The target is the chaperone modulatory protein CbpM.

Target sequence: MSRHYTVRETLVAVPDLSSGQLDRYIRVGVVRPISSAEGPVFREIDIARLSLLVDLTEGFALDDEALGLVMSLLDQLHGARADMRAMLDAVAQEPAETRARLSRAIHEIRVVVRR

Starting nanobody, numbered sequentially along the chain: QVQLQESGGGLVQPGGSLRLSCAASGFTFSKNWMYWVRQAPEKGLEWVSTIALDPDYIYYKDSVKGRFTVSRDNAKNTLYLQMNSLKPEDAAQYYCAKDDDLDKDDVSPSIEHMYRGQGTQVTVSS

Here is the predicted structure of the unmutated complex.
Amino acid sequence: MSRHYTVRETLVAVPDLSSGQLDRYIRVGVVRPISSAEGPVFREIDIARLSLLVDLTEGFALDDEALGLVMSLLDQLHGARADMRAMLDAVAQEPAETRARLSRAIHEIRVVVRR
Amino acid sequence: QVQLQESGGGLVQPGGSLRLSCAASGFTFSKNWMYWVRQAPEKGLEWVSTIALDPDYIYYKDSVKGRFTVSRDNAKNTLYLQMNSLKPEDAAQYYCAKDDDLDKDDVSPSIEHMYRGQGTQVTVSS
Repeated sequence: MSRHYTVRETLVAVPDLSSGQLDRYIRVGVVRPISSAEGPVFREIDIARLSLLVDLTEGFALDDEALGLVMSLLDQLHGARADMRAMLDAVAQEPAETRARLSRAIHEIRVVVRR
Repeated sequence: QVQLQESGGGLVQPGGSLRLSCAASGFTFSKNWMYWVRQAPEKGLEWVSTIALDPDYIYYKDSVKGRFTVSRDNAKNTLYLQMNSLKPEDAAQYYCAKDDDLDKDDVSPSIEHMYRGQGTQVTVSS
């Protein structure tokens, strides 16, 4: 069940988050509250995101640009994983012969691509 | 002691303007997100506006966007609400508010649990 958090609830729910840090993260654009009838609120996914942001800025002396870059890369990774899940779901609906052919093609591609 | 003192309310005609002020003391004003809330006689508390520590980050209830402007002066510990193009539905007791920061064990998500001043009355009539 998705829950929304007010600013105060967010500051309590995320250890070591200060209102100054929250303000910074909003200003940088790495977290955005959503509108509600009771003002700006944060989703449960935003709470997890803020916890990561606090850990990153305590673990690494990141300036605003670096913080934005890191969070952008994490968002791209999450998007790529979601796209991959959607493709796998679509393939699962195909006949067995098609799935076998796609699996072989994917294996061939991965053998060619180097890390 | 947290103290919030609202002022500037009054009687205006529809389309008129008022500027509310809130003098704050007893806490570090510049380290707190600040809120305007209002209450009409038949309604519970209604959120109007929020301003972050950075005064460029401001949030408005949809029905007041474009008509109301919140601002803060951290040097004077004062919160402002400029209300233009006032409508009869804006008539209410207006409160300056902040989140309770004194009891970390008893967190409430409701705006009814914010610290508020005594409010200032805004009346809109022809």

Nothing here is measured in a lab: every structure and every outcome is a computer prediction.

## Design 1: T50F

What does T50F, in the binder's CDR2 loop, do to the starting design?

Prediction: It is disfavored by the calculation. T50 rests against the target's P40, and with phenylalanine there, no reliable binding arrangement emerges. The ring may be too large for the space. The starting design remains the current lead.

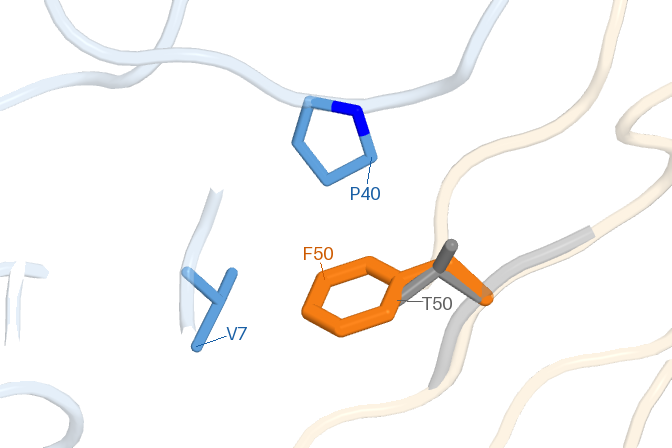
T50F near target V7 and P40, with the old side chain gray, the new one orange and target residues blue. Throughout, dashed lines are the polar contacts of just the one model drawn; the text counts only contacts that most of the models share.

## Design 2: V107D and I111V

How do V107D and I111V fare together in CDR3?

Prediction: Predicted binding is essentially unchanged. V107 only grazes the target's R8, E9 and V12, and aspartate brushes its R3 and E9 just as lightly. Neither residue at binder position 111 keeps a steady contact, so there is probably little to gain or lose. Neither edit is kept.

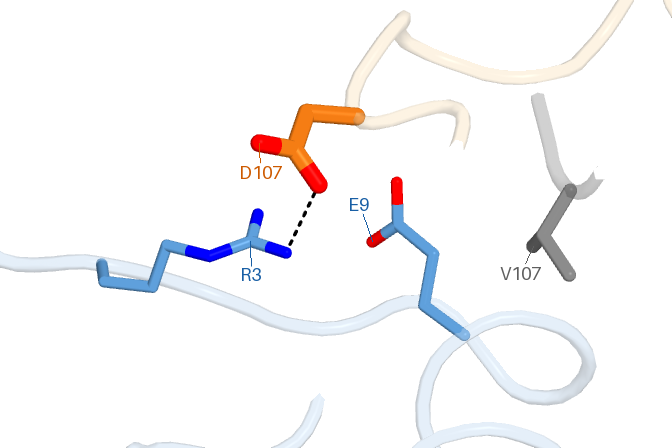
V107D with target R3 and E9.

## Design 3: W33Y

What happens when W33Y exchanges one aromatic for another in CDR1?

Prediction: The design scores below the current lead. W33 lies against a hydrophobic patch formed by the target's helical residues V7, L22 and I26, whereas the tyrosine variant cannot be placed with confidence. A smaller, more polar ring probably covers the patch less well. W33 stays.

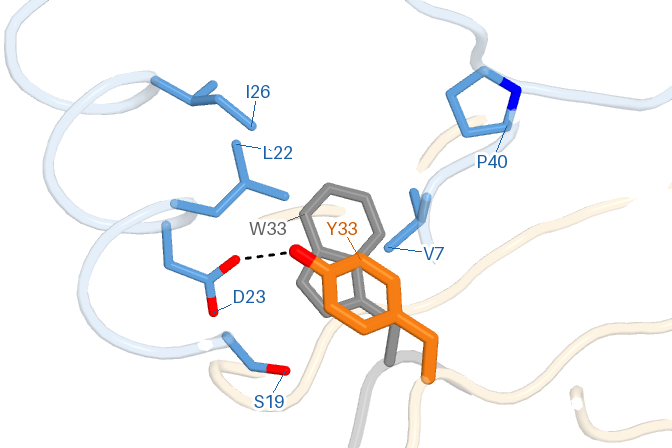
W33Y among target V7, S19, L22, D23, I26 and P40.

## Design 4: Y57E

Y57E puts a negative charge in CDR2. How does it compare?

Prediction: Predicted binding is reduced. Y57 leans on the target's I26 and R27. Glutamate could in principle pair with that arginine, but the variant's placement is uncertain. Losing nonpolar surface beside the isoleucine is a plausible cause, and the edit is dropped.

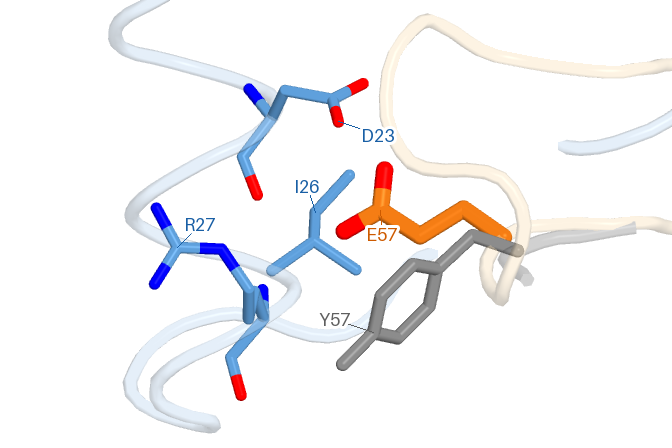
Y57E beside target D23, I26 and R27.

## Design 5: W33M

What about W33M, which puts a flexible, nonpolar side chain in CDR1?

Prediction: It comes out behind. Tryptophan's contacts with the target's V7, L22 and I26 give way to a poorly defined complex. Together with W33Y, this suggests that neither hydrophobicity nor aromaticity is enough without tryptophan's broad face. W33 is retained.

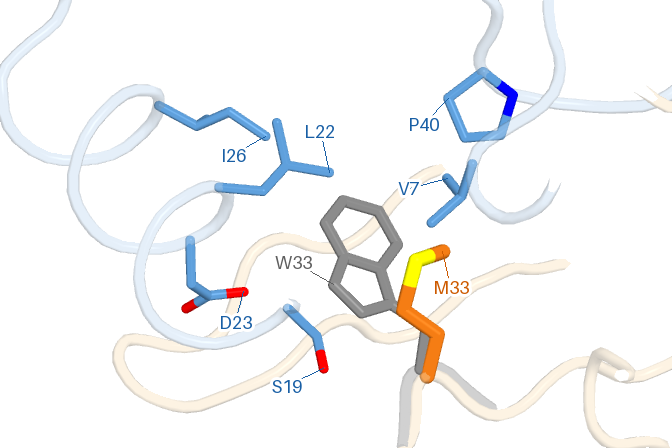
W33M with target V7, S19, L22, D23, I26 and P40.

## Design 6: D100Y

How does the binder respond to D100Y in CDR3?

Prediction: It is predicted to bind more weakly. D100 only skims the target's R8, and the tyrosine variant has no dependable pose. So slight a contact explains little, though a large, rigid ring may be hard to accommodate. The current lead stands.

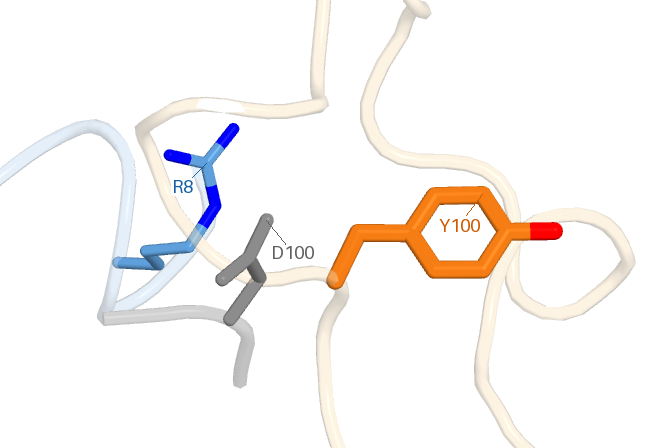
D100Y next to target R8.

## Design 7: T50V

Does it matter if T50V replaces a hydroxyl with a methyl group in CDR2?

Prediction: Yes, the calculation disfavors it. T50 contacts the target's P40, while the valine variant finds no convincing fit. Valine is about the size of threonine, so bulk alone cannot explain both edits here. The hydroxyl may matter, although the contacts do not show how. T50 stays.

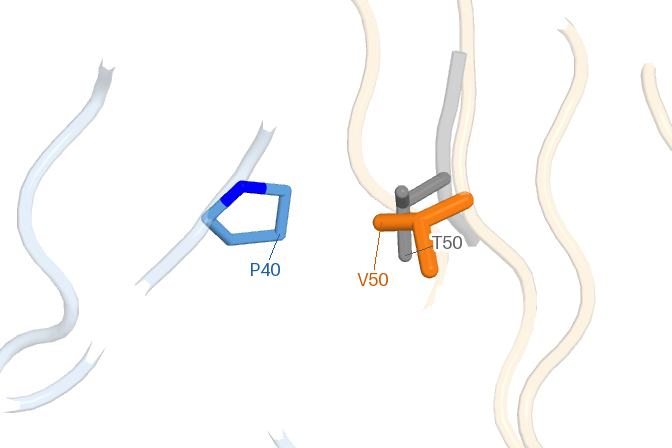
T50V beside target P40.

## Design 8: D54E

What follows when D54E lengthens an acidic side chain in CDR2?

Prediction: The design comes out behind the current lead. D54 makes a backbone hydrogen bond with the target's D23, despite their neighboring negative charges. With glutamate, the pose becomes uncertain. The extra length may worsen the repulsion or disturb the loop, and the edit is set aside.

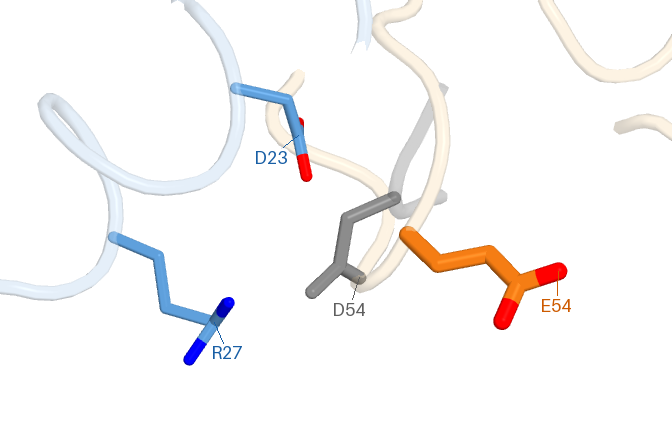
D54E near target D23 and R27.

## Design 9: L53S and P109R

Where does L53S in CDR2, paired with P109R in CDR3, leave the binder?

Prediction: It scores about level with the current lead. L53 nestles against the target's S19 and D23, with a backbone hydrogen bond to the latter. Serine hydrogen-bonds to that aspartate but loses the packing. Meanwhile, R109 settles against the target's E9, which proline hardly reaches. The effects may cancel or both be small. Neither edit is kept.

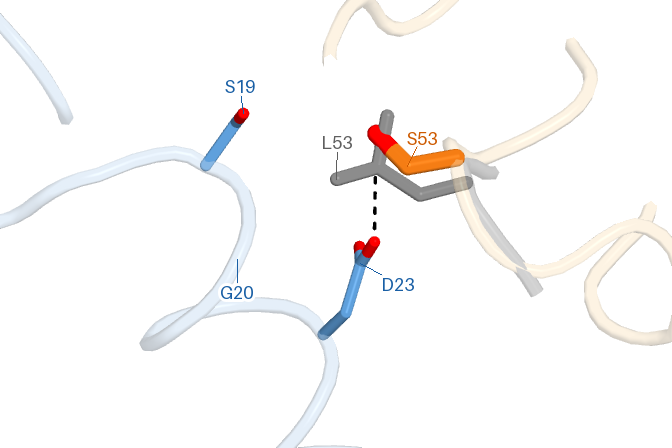
L53S with target S19, G20 and D23.

## Design 10: D103S

What is the effect of removing a CDR3 charge with D103S?

Prediction: Predicted binding stays about the same. Neither aspartate nor serine holds a lasting contact with the target, which probably explains the tolerance. D103 remains.

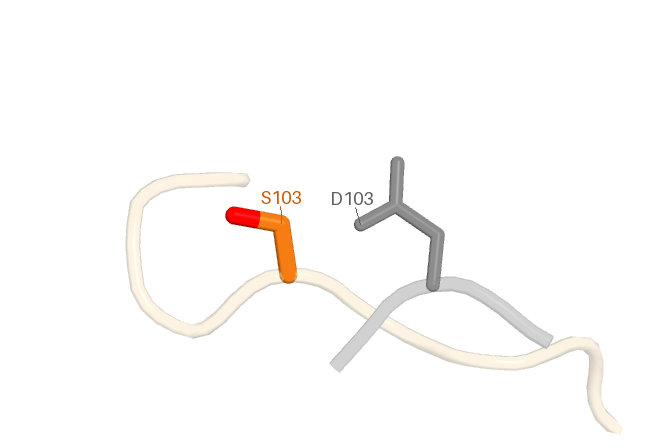
D103S, with no target residue close enough to draw.

## Design 11: D100L and L102I

How do D100L and L102I perform together in CDR3?

Prediction: The design comes out far ahead. Where D100 only skims the target's R8, L100 lies against it and forms a backbone hydrogen bond. I102 meets the target's L11 and V12, whereas L102 had no stable contact. Elsewhere, binder D101 gains a backbone hydrogen bond to target R8, and binder D54's charge no longer sits close to target D23.

Aliphatic side chains plausibly suit this helix, including the nonpolar stem of its arginine, but neither edit can be credited alone. Both carry forward into the new current lead.

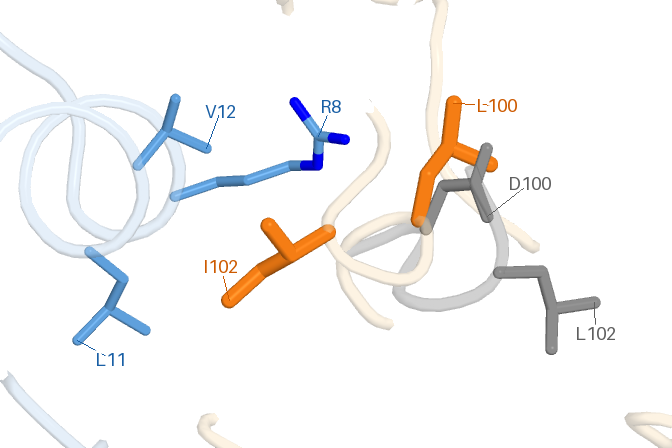
D100L and L102I with target R8, L11 and V12.

## Design 12: Y57I

What does Y57I, trading a ring for a branched side chain, do in CDR2?

Prediction: The design is predicted to bind more tightly. I57 touches the same target residues as tyrosine, I26 and R27, so the contacts alone do not explain the gain. Given the result with glutamate, a compact nonpolar group may fit best. Y57I joins the current lead.

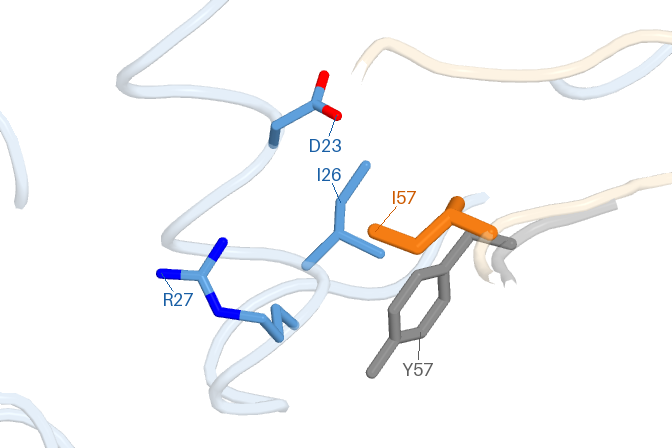
Y57I beside target D23, I26 and R27.

## Design 13: I102L and P109G

What if I102L returns leucine to CDR3 while P109G replaces a proline?

Prediction: The pair is favored by the calculation. In the current lead, I102 contacts the target's R8, L11 and V12, of which leucine keeps only L11. P109 merely brushes target R8, while G109 makes a backbone hydrogen bond to target E9. Glycine offers flexibility and a backbone NH that proline lacks, which may help the loop settle, though its effect is not isolated. This design becomes the current lead.

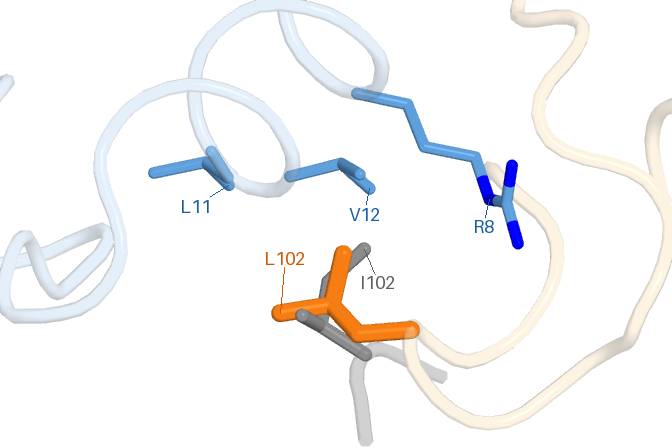
I102L near target R8, L11 and V12.

## Design 14: D106S and S108N

How do two polar CDR3 edits, D106S and S108N, affect the result?

Prediction: Predicted binding is about unchanged. Both positions keep their backbone hydrogen bonds to the target's R8, and binder G109 adds one to target T6. Contacts made through the backbone may depend little on these side chains. Neither edit is adopted.

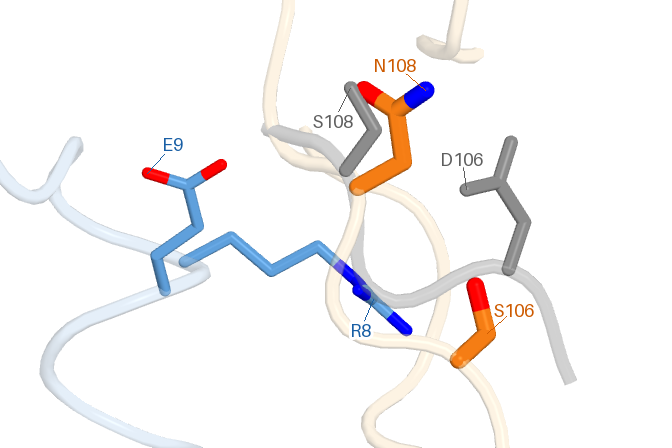
D106S and S108N with target R8 and E9.

## Design 15: K104G and I111T

What comes of combining K104G and I111T in CDR3?

Prediction: The design roughly ties with the current lead. Glycine gives up K104's faint contact with the target's R8, and threonine grazes the target's E38 much as I111 does. Binder G109 loses its backbone hydrogen bond to target E9, suggesting that this bond is not essential. The edits are left out.

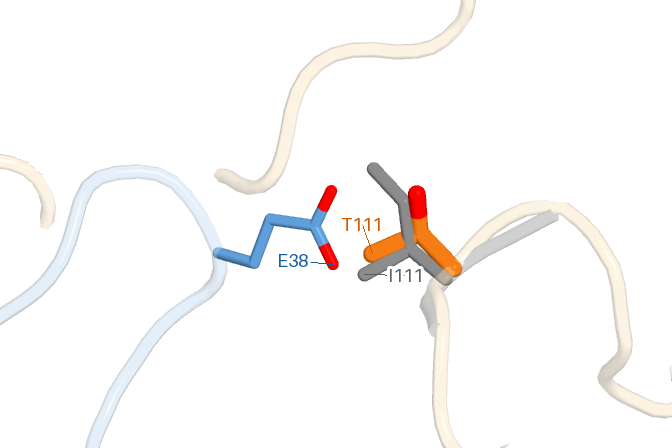
I111T beside target E38.

## Design 16: L53N

How does L53N, which places an amide in CDR2, compare?

Prediction: It comes out about even. Asparagine keeps leucine's packing and backbone hydrogen bond with the target's D23, and replaces packing against target S19 with a hydrogen bond. Binder I57 gains contact with target D23, while binder D106 and S108 lose their backbone hydrogen bonds to target R8. These shifts may offset one another. L53 stays.

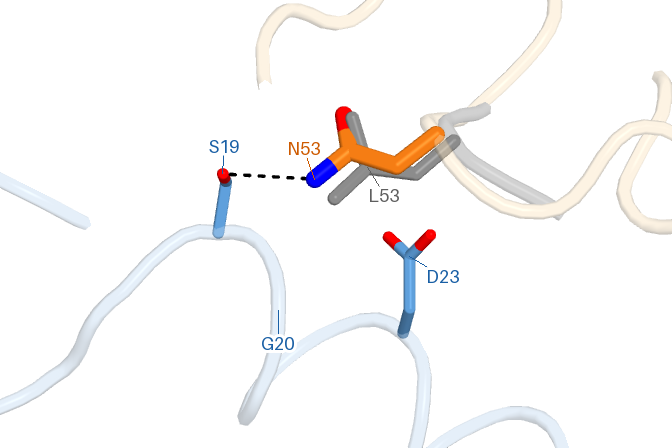
L53N with target S19, G20 and D23.

## What this target wants

The best of the series is design 13, which differs from the start by Y57I, D100L and P109G. It scores far above the starting nanobody, and its interface is predicted with confidence.

Final sequence: QVQLQESGGGLVQPGGSLRLSCAASGFTFSKNWMYWVRQAPEKGLEWVSTIALDPDIIYYKDSVKGRFTVSRDNAKNTLYLQMNSLKPEDAAQYYCAKDLDLDKDDVSGSIEHMYRGQGTQVTVSS

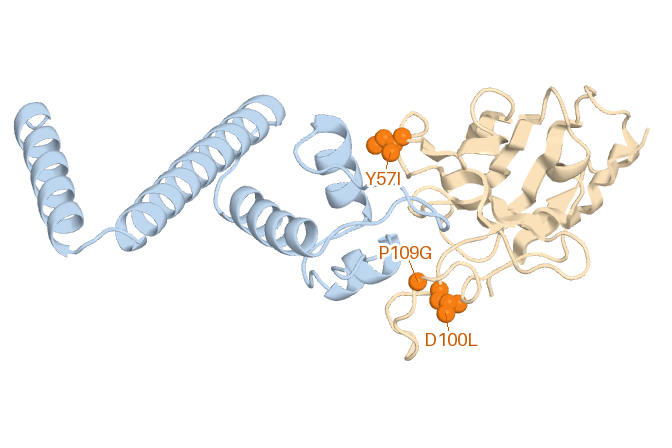
The final complex, with the target pale blue, the binder pale orange and side chains that differ from the start as orange spheres.

The predictions favor a binder with tryptophan at 33 covering the target's V7, L22 and I26, and a compact hydrophobe, isoleucine, at 57 against the target's I26 and R27. Binder W47, T50 and Y59 meet the target loop around P40, with small, polar threonine preferred at 50. Backbone hydrogen bonds link binder K31 to target S19, and binder L53 and D54 to target D23. Position 53 also tolerates a polar side chain.

In CDR3, the favored combination has leucines at 100 and 102 against the target's R8 and L11, glycine at 109, and backbone hydrogen bonds to the target's R8 and E9. Binder positions 103, 104, 106, 107, 108 and 111 tolerate the edits tried, mostly in pairs.

The predictions argue against shrinking binder W33, replacing T50 with valine or phenylalanine, placing glutamate at 54 or 57, and putting tyrosine at 100.